# Binding a Streptomycetaceae ATP-binding protein, one substitution at a time

The target is an ATP-binding protein from Streptomycetaceae.

Target sequence: MTVEPAGGPPGTGEELLLRRRFAGVDIPRLRVLVESCAALSGLPEARRGDFVVAMDAVAGNVVQHAGGAGLLVLARTAEELRCRVTDRGPGFTEDVIPDLAPGLNGACRGRGLWLTRLITDRLAVTRGPDGTTVTFAMTLR

Starting minibinder sequence: MEEILRLARKLNRLLTALYYVAPGSPEAREIHRKIDRVWDQIILAYNRMKEDEFLFREYGIPPRRR

Backbone model:
């Protein structure tokens, strides 16, 4: 699945909220920006927290395991808030997300993606010419 | 699942606290240790949940009450 531009033709309904290149130093500010966008989108406080934890896990995974920098795109439709994180690292698929919980020391690459899948409403991993994109989403209704 | 969501919210509070401390400081290192412990708690809670689901599915044993 490729990332669709926000503000596309009138029939798409996807609105861009945030587009930001990031490295590890940027993640604390990115958490604040994403929470603000989630609040403006109408997510209740508990769901905003879950969304921000998911964003941190996915972006942190990029910093630790996929080249240190990435692109975050936050977009919204009438039905869901979507976050896409793209990196140019060596690539991975949903296969790295464990079906069972990771080991207790928690160092594996899939820990963040595993939790994201558990606490959000949708998770997908796609590969494309720009690298690997993780998309996660929460329903707005 | 309720316990996992509670722990995820604790994780969010700890991640937010890192925003207000200097990277590499003793305060940051303590918050990172707390984050690691919360991750362990999440994984243990998940394993308990999956065990409860297995026991109910296979044997009809209801989950333990808190």
């Amino acid at each position: 699945m490729t990332v669709e531009p926000a503000g596309g033709p009138p029939g798409t309904g996807e609105e861009l909220l945030l587009r930001r290149r990031f490295a590890g130093v940027d993640i604390p500010r990115l958490r604040v920006l994403v929470e603000s966008c989630a609040a403006l989108s109408g997510l209740p406080e508990a769901r905003r927290g879950d969304f921000v934890v998911a964003m941190d896990a996915v972006a942190g995974n990029v910093v630790q395991h996929a080249g240190g920098a990435g692109l975050l795109v936050l977009a919204r439709t009438a039905e869901e808030l979507r976050c896409r994180v793209t990196d140019r690292g060596p690539g991975f698929t949903e296969d790295v997300i464990p079906d069972l919980a990771p080991g207790l020391n928690g160092a594996c690459r899939g820990r963040g993606l595993w939790l994201t899948r558990l606490i959000t409403d949708r998770l997908a991993v796609t590969r494309g010419p720009d690298g690997t994109t993780v998309t996660f989403a929460m329903t707005l209704r | 699942m309720e316990e996992i969501l509670r722990l995820a919210r604790k994780l969010n509070r700890l991640l937010t606290a890192l925003y207000y401390v200097a990277p590499g400081s003793p305060e940051a290192r303590e918050i990172h240790r707390k984050i690691d412990r919360v991750w362990d708690q999440i994984i243990l809670a998940y394993n308990r949940m999956k065990e409860d689901e297995f026991l109910f599915r296979e044997y009809g044993i209801p989950p333990r009450r808190r």

All structures and effects on binding described here are computed, and none has been measured.

## Hydrophobic positions on the binder's helices

Q: Tyr46, in helix 2 of the binder, rests against the target's Ala101, Trp114 and Leu118. What does p.Tyr46Leu do to the starting design?

A: It is predicted to be damaging, so the starting design remains the incumbent, the best so far. The mutant cannot be placed on the target with confidence. Leucine is hydrophobic too, but probably lacks the reach and flat surface with which the ring spans this patch.

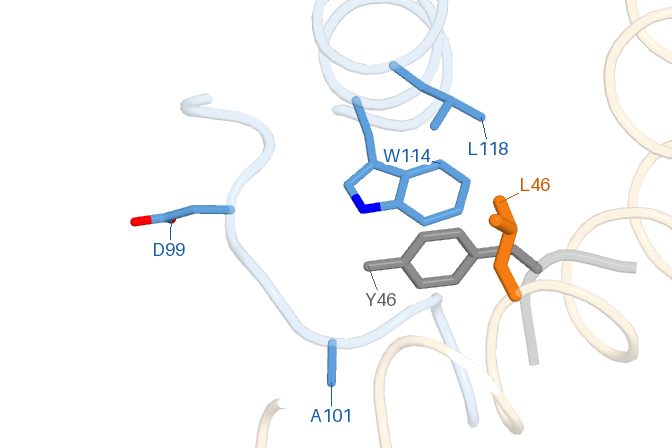
The p.Tyr46Leu site with target Asp99, Ala101, Trp114 and Leu118; in the close-ups, the old side chain is gray, the new one orange and the target's residues blue. Throughout, dashed lines are the polar contacts of just the one model drawn; the text counts only contacts that most of the models share.

Q: In helix 1, the binder's Leu15 packs against target Arg31 and Asp56, and also forms a backbone hydrogen bond with Arg31. How does p.Leu15Ile fare?

A: The modelled interaction gets stronger, and this mutant becomes the incumbent. Yet Ile15 only grazes Arg31 and Asp56, so the contacts do not explain the gain.

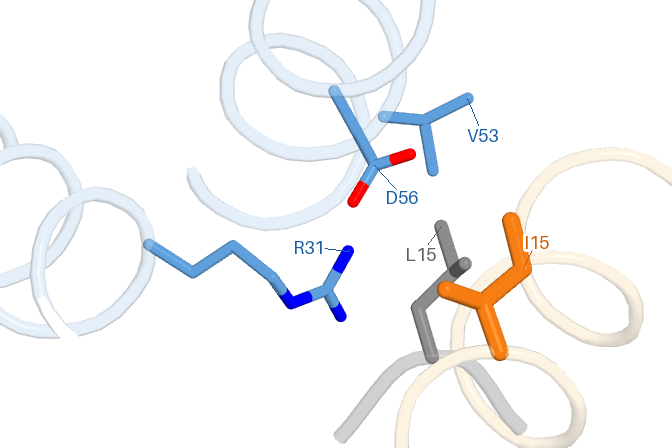
The p.Leu15Ile substitution beside target Arg31, Val53 and Asp56.

Q: The binder's Leu11, also in helix 1, just brushes target Leu115. What follows from p.Leu11Glu?

A: Predicted affinity decreases sharply, and the incumbent stays. No reliable binding arrangement emerges. A charge may be costly beside a hydrophobic target residue, or Leu11 may help hold the binder's helices together. A residue with little direct contact can still matter greatly.

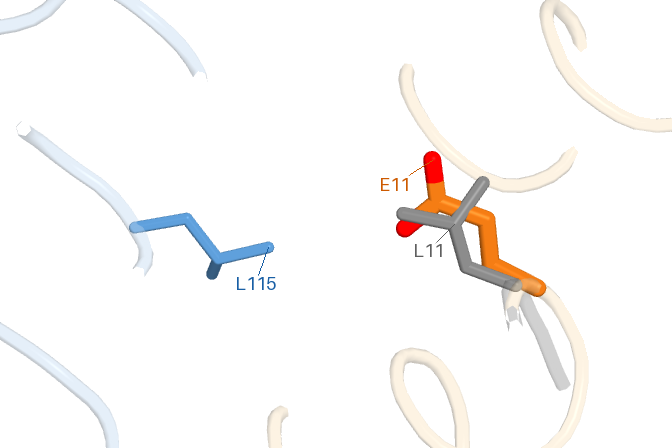
The p.Leu11Glu mutant laid onto the earlier design's pose, with target Leu115.

## Helix 2 beside the target's Leu104 and Arg111

Q: The binder's Ile43 nestles against target Pro102, Leu104 and Trp114. What happens when p.Ile43Val shortens it by one carbon?

A: The modelled interaction gets weaker, and Ile43 is kept. Valine still meets Leu104 but no longer packs against Pro102 or Trp114. The extra carbon seems necessary to fill the space between the target's loop and its neighboring helix.

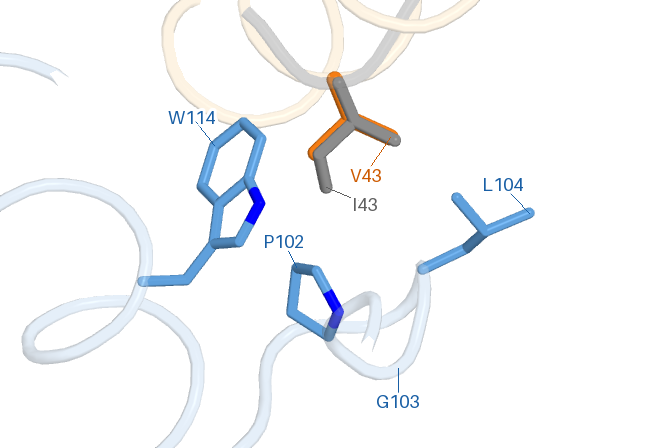
The p.Ile43Val substitution with target Pro102, Gly103, Leu104 and Trp114.

Q: The binder's Asp36 makes only glancing contact with target Arg111. What is the effect of p.Asp36Ser?

A: This substitution is predicted to be damaging and is dropped. Ser36 has no lasting contact with the target, and the binder's Leu44 also loses its packing against target Leu104. Removing the negative charge probably costs an attraction to the arginine, which can act even without close packing.

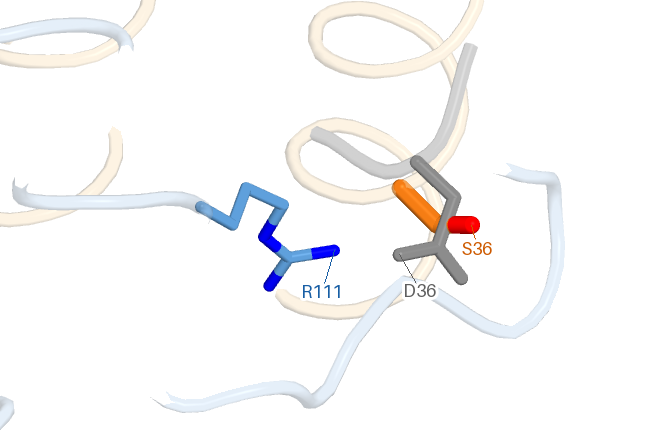
The p.Asp36Ser substitution near target Arg111.

Q: At the same position, p.Asp36Tyr puts a large aromatic side chain where aspartate skims target Arg111. How does this mutant compare with the incumbent?

A: Here the modelled interaction gets much weaker, and Asp36 stays. The mutant has no dependable placement on the target. Like serine, tyrosine gives up the charge, and its bulk may add crowding. Together, the two mutants suggest that this position suits a compact acidic residue.

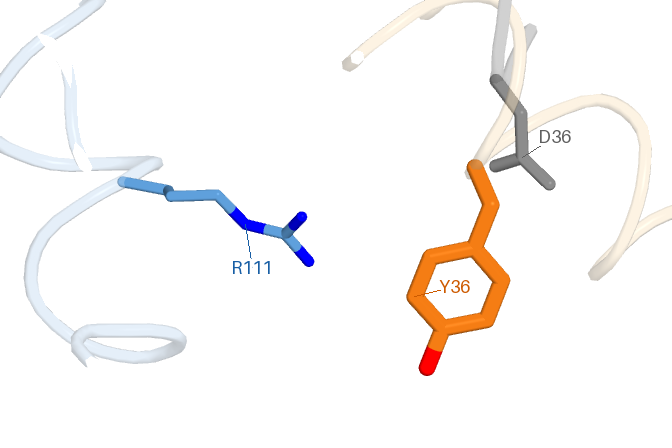
The p.Asp36Tyr site with target Arg111.

Q: One helical turn along, the binder's Trp39 lies against target Arg111, Trp114 and Leu115. What comes of p.Trp39Tyr?

A: Predicted affinity increases, making this the new incumbent, with both Ile15 and Tyr39. The tyrosine keeps the packing against Arg111 and Leu115, though not Trp114, while the binder's Asp36 now meets target Gly106. The smaller ring may let helix 2 settle more comfortably while still offering a flat face to the arginine and leucine.

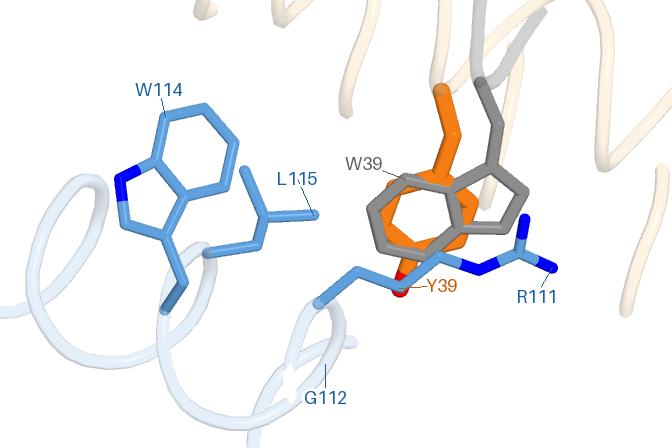
The p.Trp39Tyr substitution among target Arg111, Gly112, Trp114 and Leu115.

## Around the two helices and their connecting loop

Q: The binder's Lys34, in helix 2, has no regular partner on the target. Does p.Lys34Arg change anything?

A: It is predicted to be tolerated, with no clear gain, so the incumbent stands. Arg34 makes no lasting contact either. Trading one long, positive side chain for another probably matters little away from the interface.

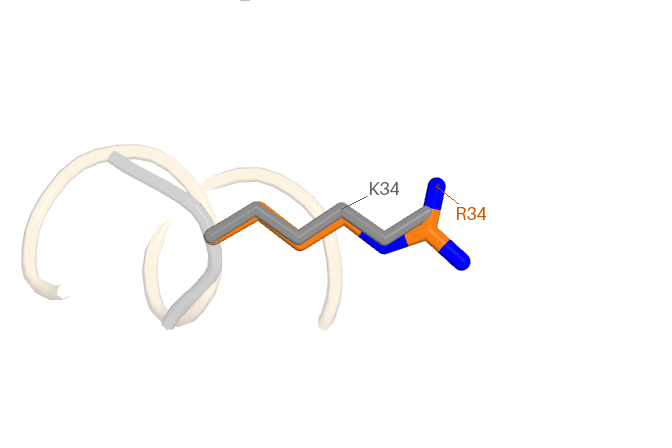
The p.Lys34Arg substitution, with no target residue close enough to be drawn.

Q: In helix 1, the binder's Ala8 lightly touches target Asp50, Val53 and Ile119. What does the larger side chain of p.Ala8Val do?

A: The substitution is predicted to be advantageous, and it joins Ile15 and Tyr39 in a new incumbent. Val8 packs against Val53 and Ile119, probably filling a hydrophobic hollow that alanine left partly empty. The gain comes even though binder Leu5 stops packing against target Ile119, and binder Asp36 against target Gly106.

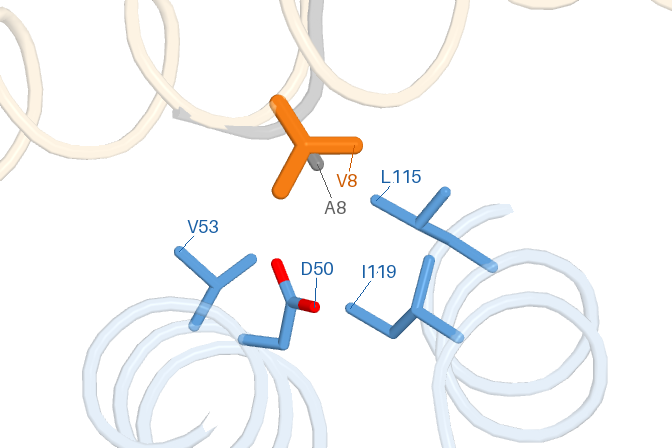
The p.Ala8Val substitution with target Asp50, Val53, Leu115 and Ile119.

Q: His32, in the binder's helix 2, makes no consistent contact with the target. What if p.His32Glu places a negative charge there?

A: Predicted affinity is essentially unchanged, and His32 is retained. Glu32 finds no target partner either, so the charge presumably just faces the solvent.

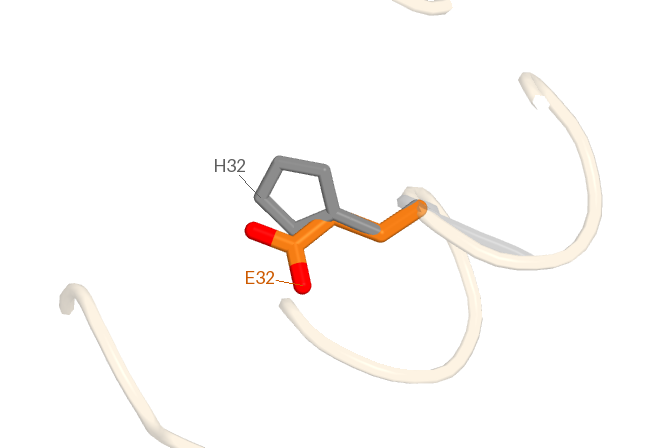
The p.His32Glu substitution, with no target residue within drawing range.

Q: The incumbent now carries Val8, and its Lys34 still has no steady contact with the target. How does p.Lys34Arg behave in this background?

A: The modelled interaction is again about as strong as the incumbent's, and lysine stays. Arg34 remains out of contact, which suggests that the change in helix 1 has given this position no new role.

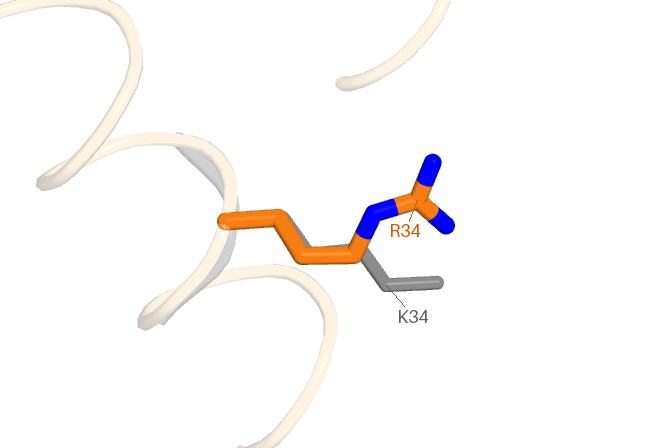
The p.Lys34Arg substitution in the Val8 background, with no target residue near enough to show.

Q: The binder's Arg37 is next in sequence to Asp36 but does not steadily touch the target. What results from reversing its charge with p.Arg37Glu?

A: The reversal is predicted to be tolerated, without displacing the incumbent. Glu37 does not engage the target either. Consecutive residues in a helix point about 100 degrees apart, which probably explains why charge can matter at position 36 and hardly at all at 37.

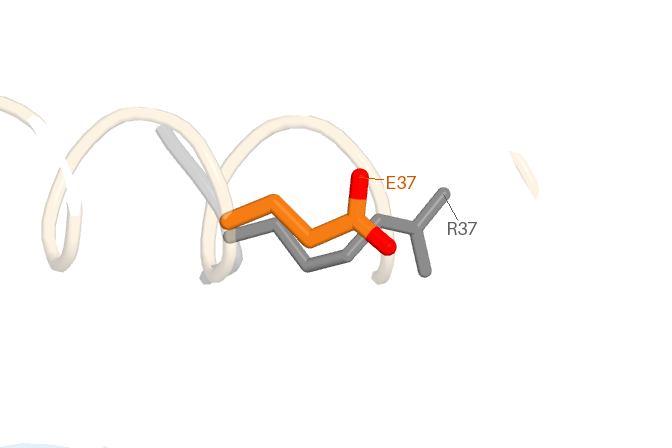
The p.Arg37Glu substitution, with no target residue close enough to appear.

Q: Ala22 sits in the loop joining the binder's helices and has no stable target contact. What does p.Ala22Pro bring?

A: Predicted affinity holds about level, so the substitution is not carried forward. Pro22 also stays clear of the target. Proline restricts the backbone, but this loop apparently accommodates it.

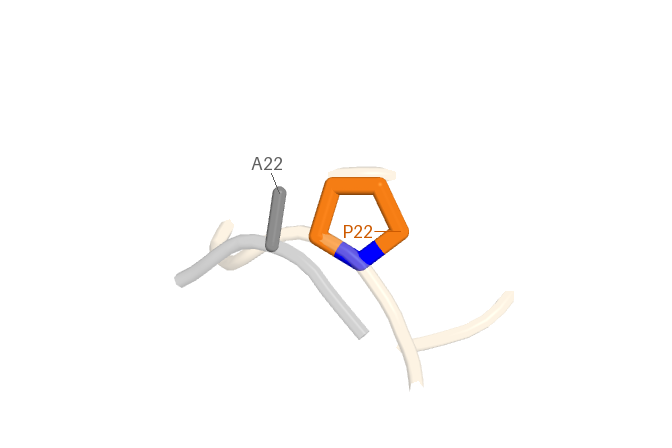
The p.Ala22Pro substitution, with no target residue nearby to draw.

## Aromatic positions on the binder's helices

Q: Near the end of helix 1, the binder's Tyr19 leans on target Pro28. What happens when p.Tyr19Phe removes its hydroxyl?

A: The change is predicted to be tolerated, and the incumbent keeps its tyrosine. Phe19 packs against Ile27 and Arg31 as well as Pro28, yet the wider contact brings no clear benefit. The ring seems to do the work here, with the hydroxyl dispensable.

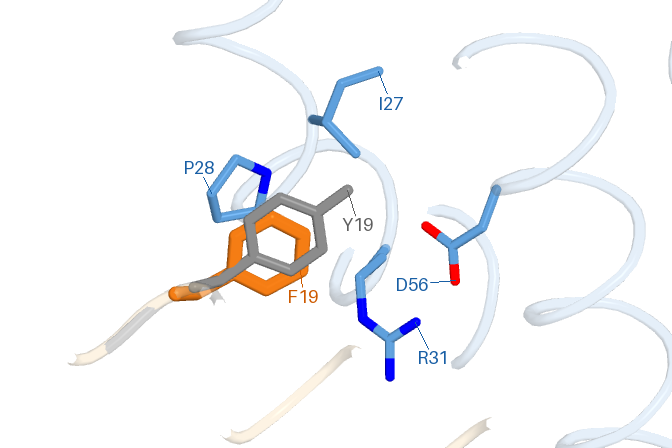
The p.Tyr19Phe substitution with target Ile27, Pro28, Arg31 and Asp56.

Q: In helix 2, the binder's Tyr39 presses against target Arg111 and Leu115. How does a further reduction in size, p.Tyr39Leu, turn out?

A: Predicted affinity decreases steeply, so Tyr39 remains. Leu39 keeps Arg111 but loses Leu115. The binder's Ile43 now packs against Arg111, while its Asp40 loses a hydrogen bond to the backbone of target Asn105. Taken together, tryptophan, tyrosine and leucine suggest that this site needs an aromatic ring to bridge Arg111 and Leu115, with tyrosine the better fit of the two rings.

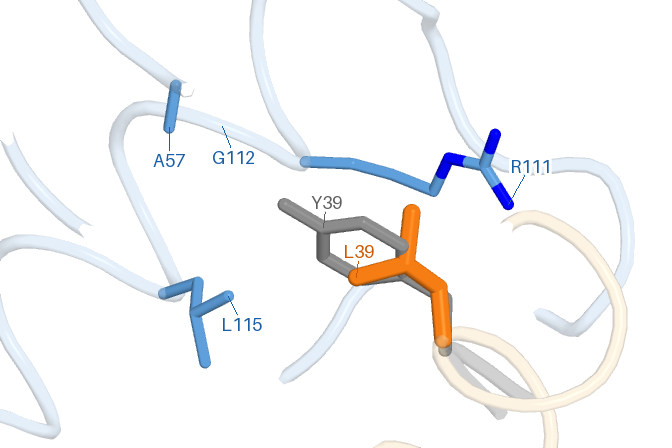
The p.Tyr39Leu substitution with target Ala57, Arg111, Gly112 and Leu115.

Q: The binder's Tyr20, in helix 1, has no persistent contact with the target. What is the result of p.Tyr20Lys?

A: The modelled interaction gets neither clearly stronger nor weaker, and the incumbent is unchanged. Lys20 also lacks a target partner. The binder's Ile15 gains packing against target Arg31, but to no evident advantage. Unlike the rings at positions 39 and 46, this one appears to contribute little.

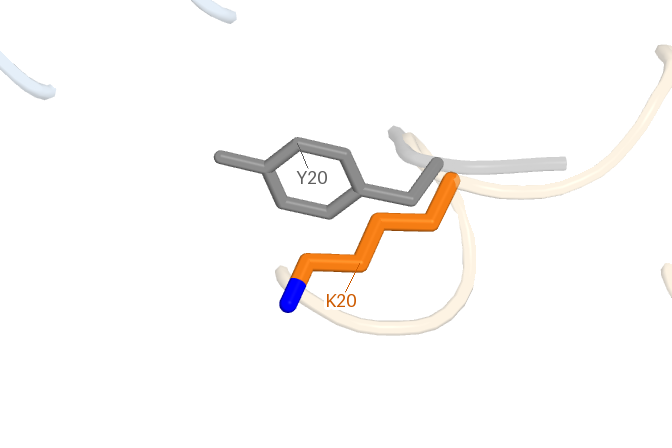
The p.Tyr20Lys substitution, with no target residue close enough to be shown.

## The interface as a whole

The best design overall is the last incumbent, p.Ala8Val + p.Leu15Ile + p.Trp39Tyr. Its predicted binding is far stronger than that of the starting design, and its interface is modelled with confidence.

Final sequence: MEEILRLVRKLNRLITALYYVAPGSPEAREIHRKIDRVYDQIILAYNRMKEDEFLFREYGIPPRRR

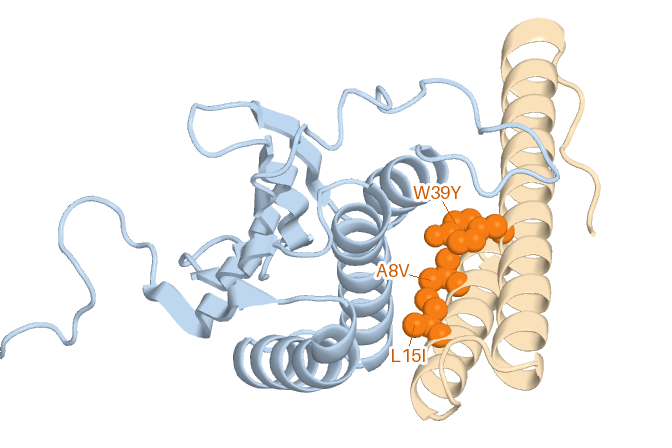
The whole final complex, with the target in pale blue, the binder in pale orange and the side chains that differ from the start as orange spheres.

On the binder's helix 2, the predictions favor tyrosine at position 39, against target Arg111 and Leu115, and at position 46, against target Ala101, Trp114 and Leu118. Position 43 needs the reach of isoleucine to meet target Pro102, Leu104 and Trp114. Position 36 is best left as aspartate, which forms a salt bridge with target Arg111 in the final model. Among binder residues that were never varied, Ile42 packs against target Trp114 and Leu115, Asp40 and Leu44 rest on target Leu104, and Asp40 also hydrogen bonds to the target backbone at Asn105.

On helix 1, the predictions favor valine at position 8, against target Val53 and Ile119, and isoleucine at 15, which packs against target Asp56 in the final model. Leucine is preferred to glutamate at 11, and either tyrosine or phenylalanine serves at 19, over target Pro28. The binder's Asn12 and Thr16 hydrogen bond to target Arg31, and its Met1 and Ile4 cover target Leu118, though none of these was varied.

The predictions argue against replacing the ring at 39 or 46 with leucine, shortening Ile43, putting a negative charge at 11 or removing the one at 36. Binder positions 20, 22, 32, 34 and 37 accept the substitutions tried but offer no predicted gain. Above all, the models favor well-fitted hydrophobic and aromatic side chains along the target's Trp114, Leu115, Leu118 and Ile119, with an acidic partner for its Arg111.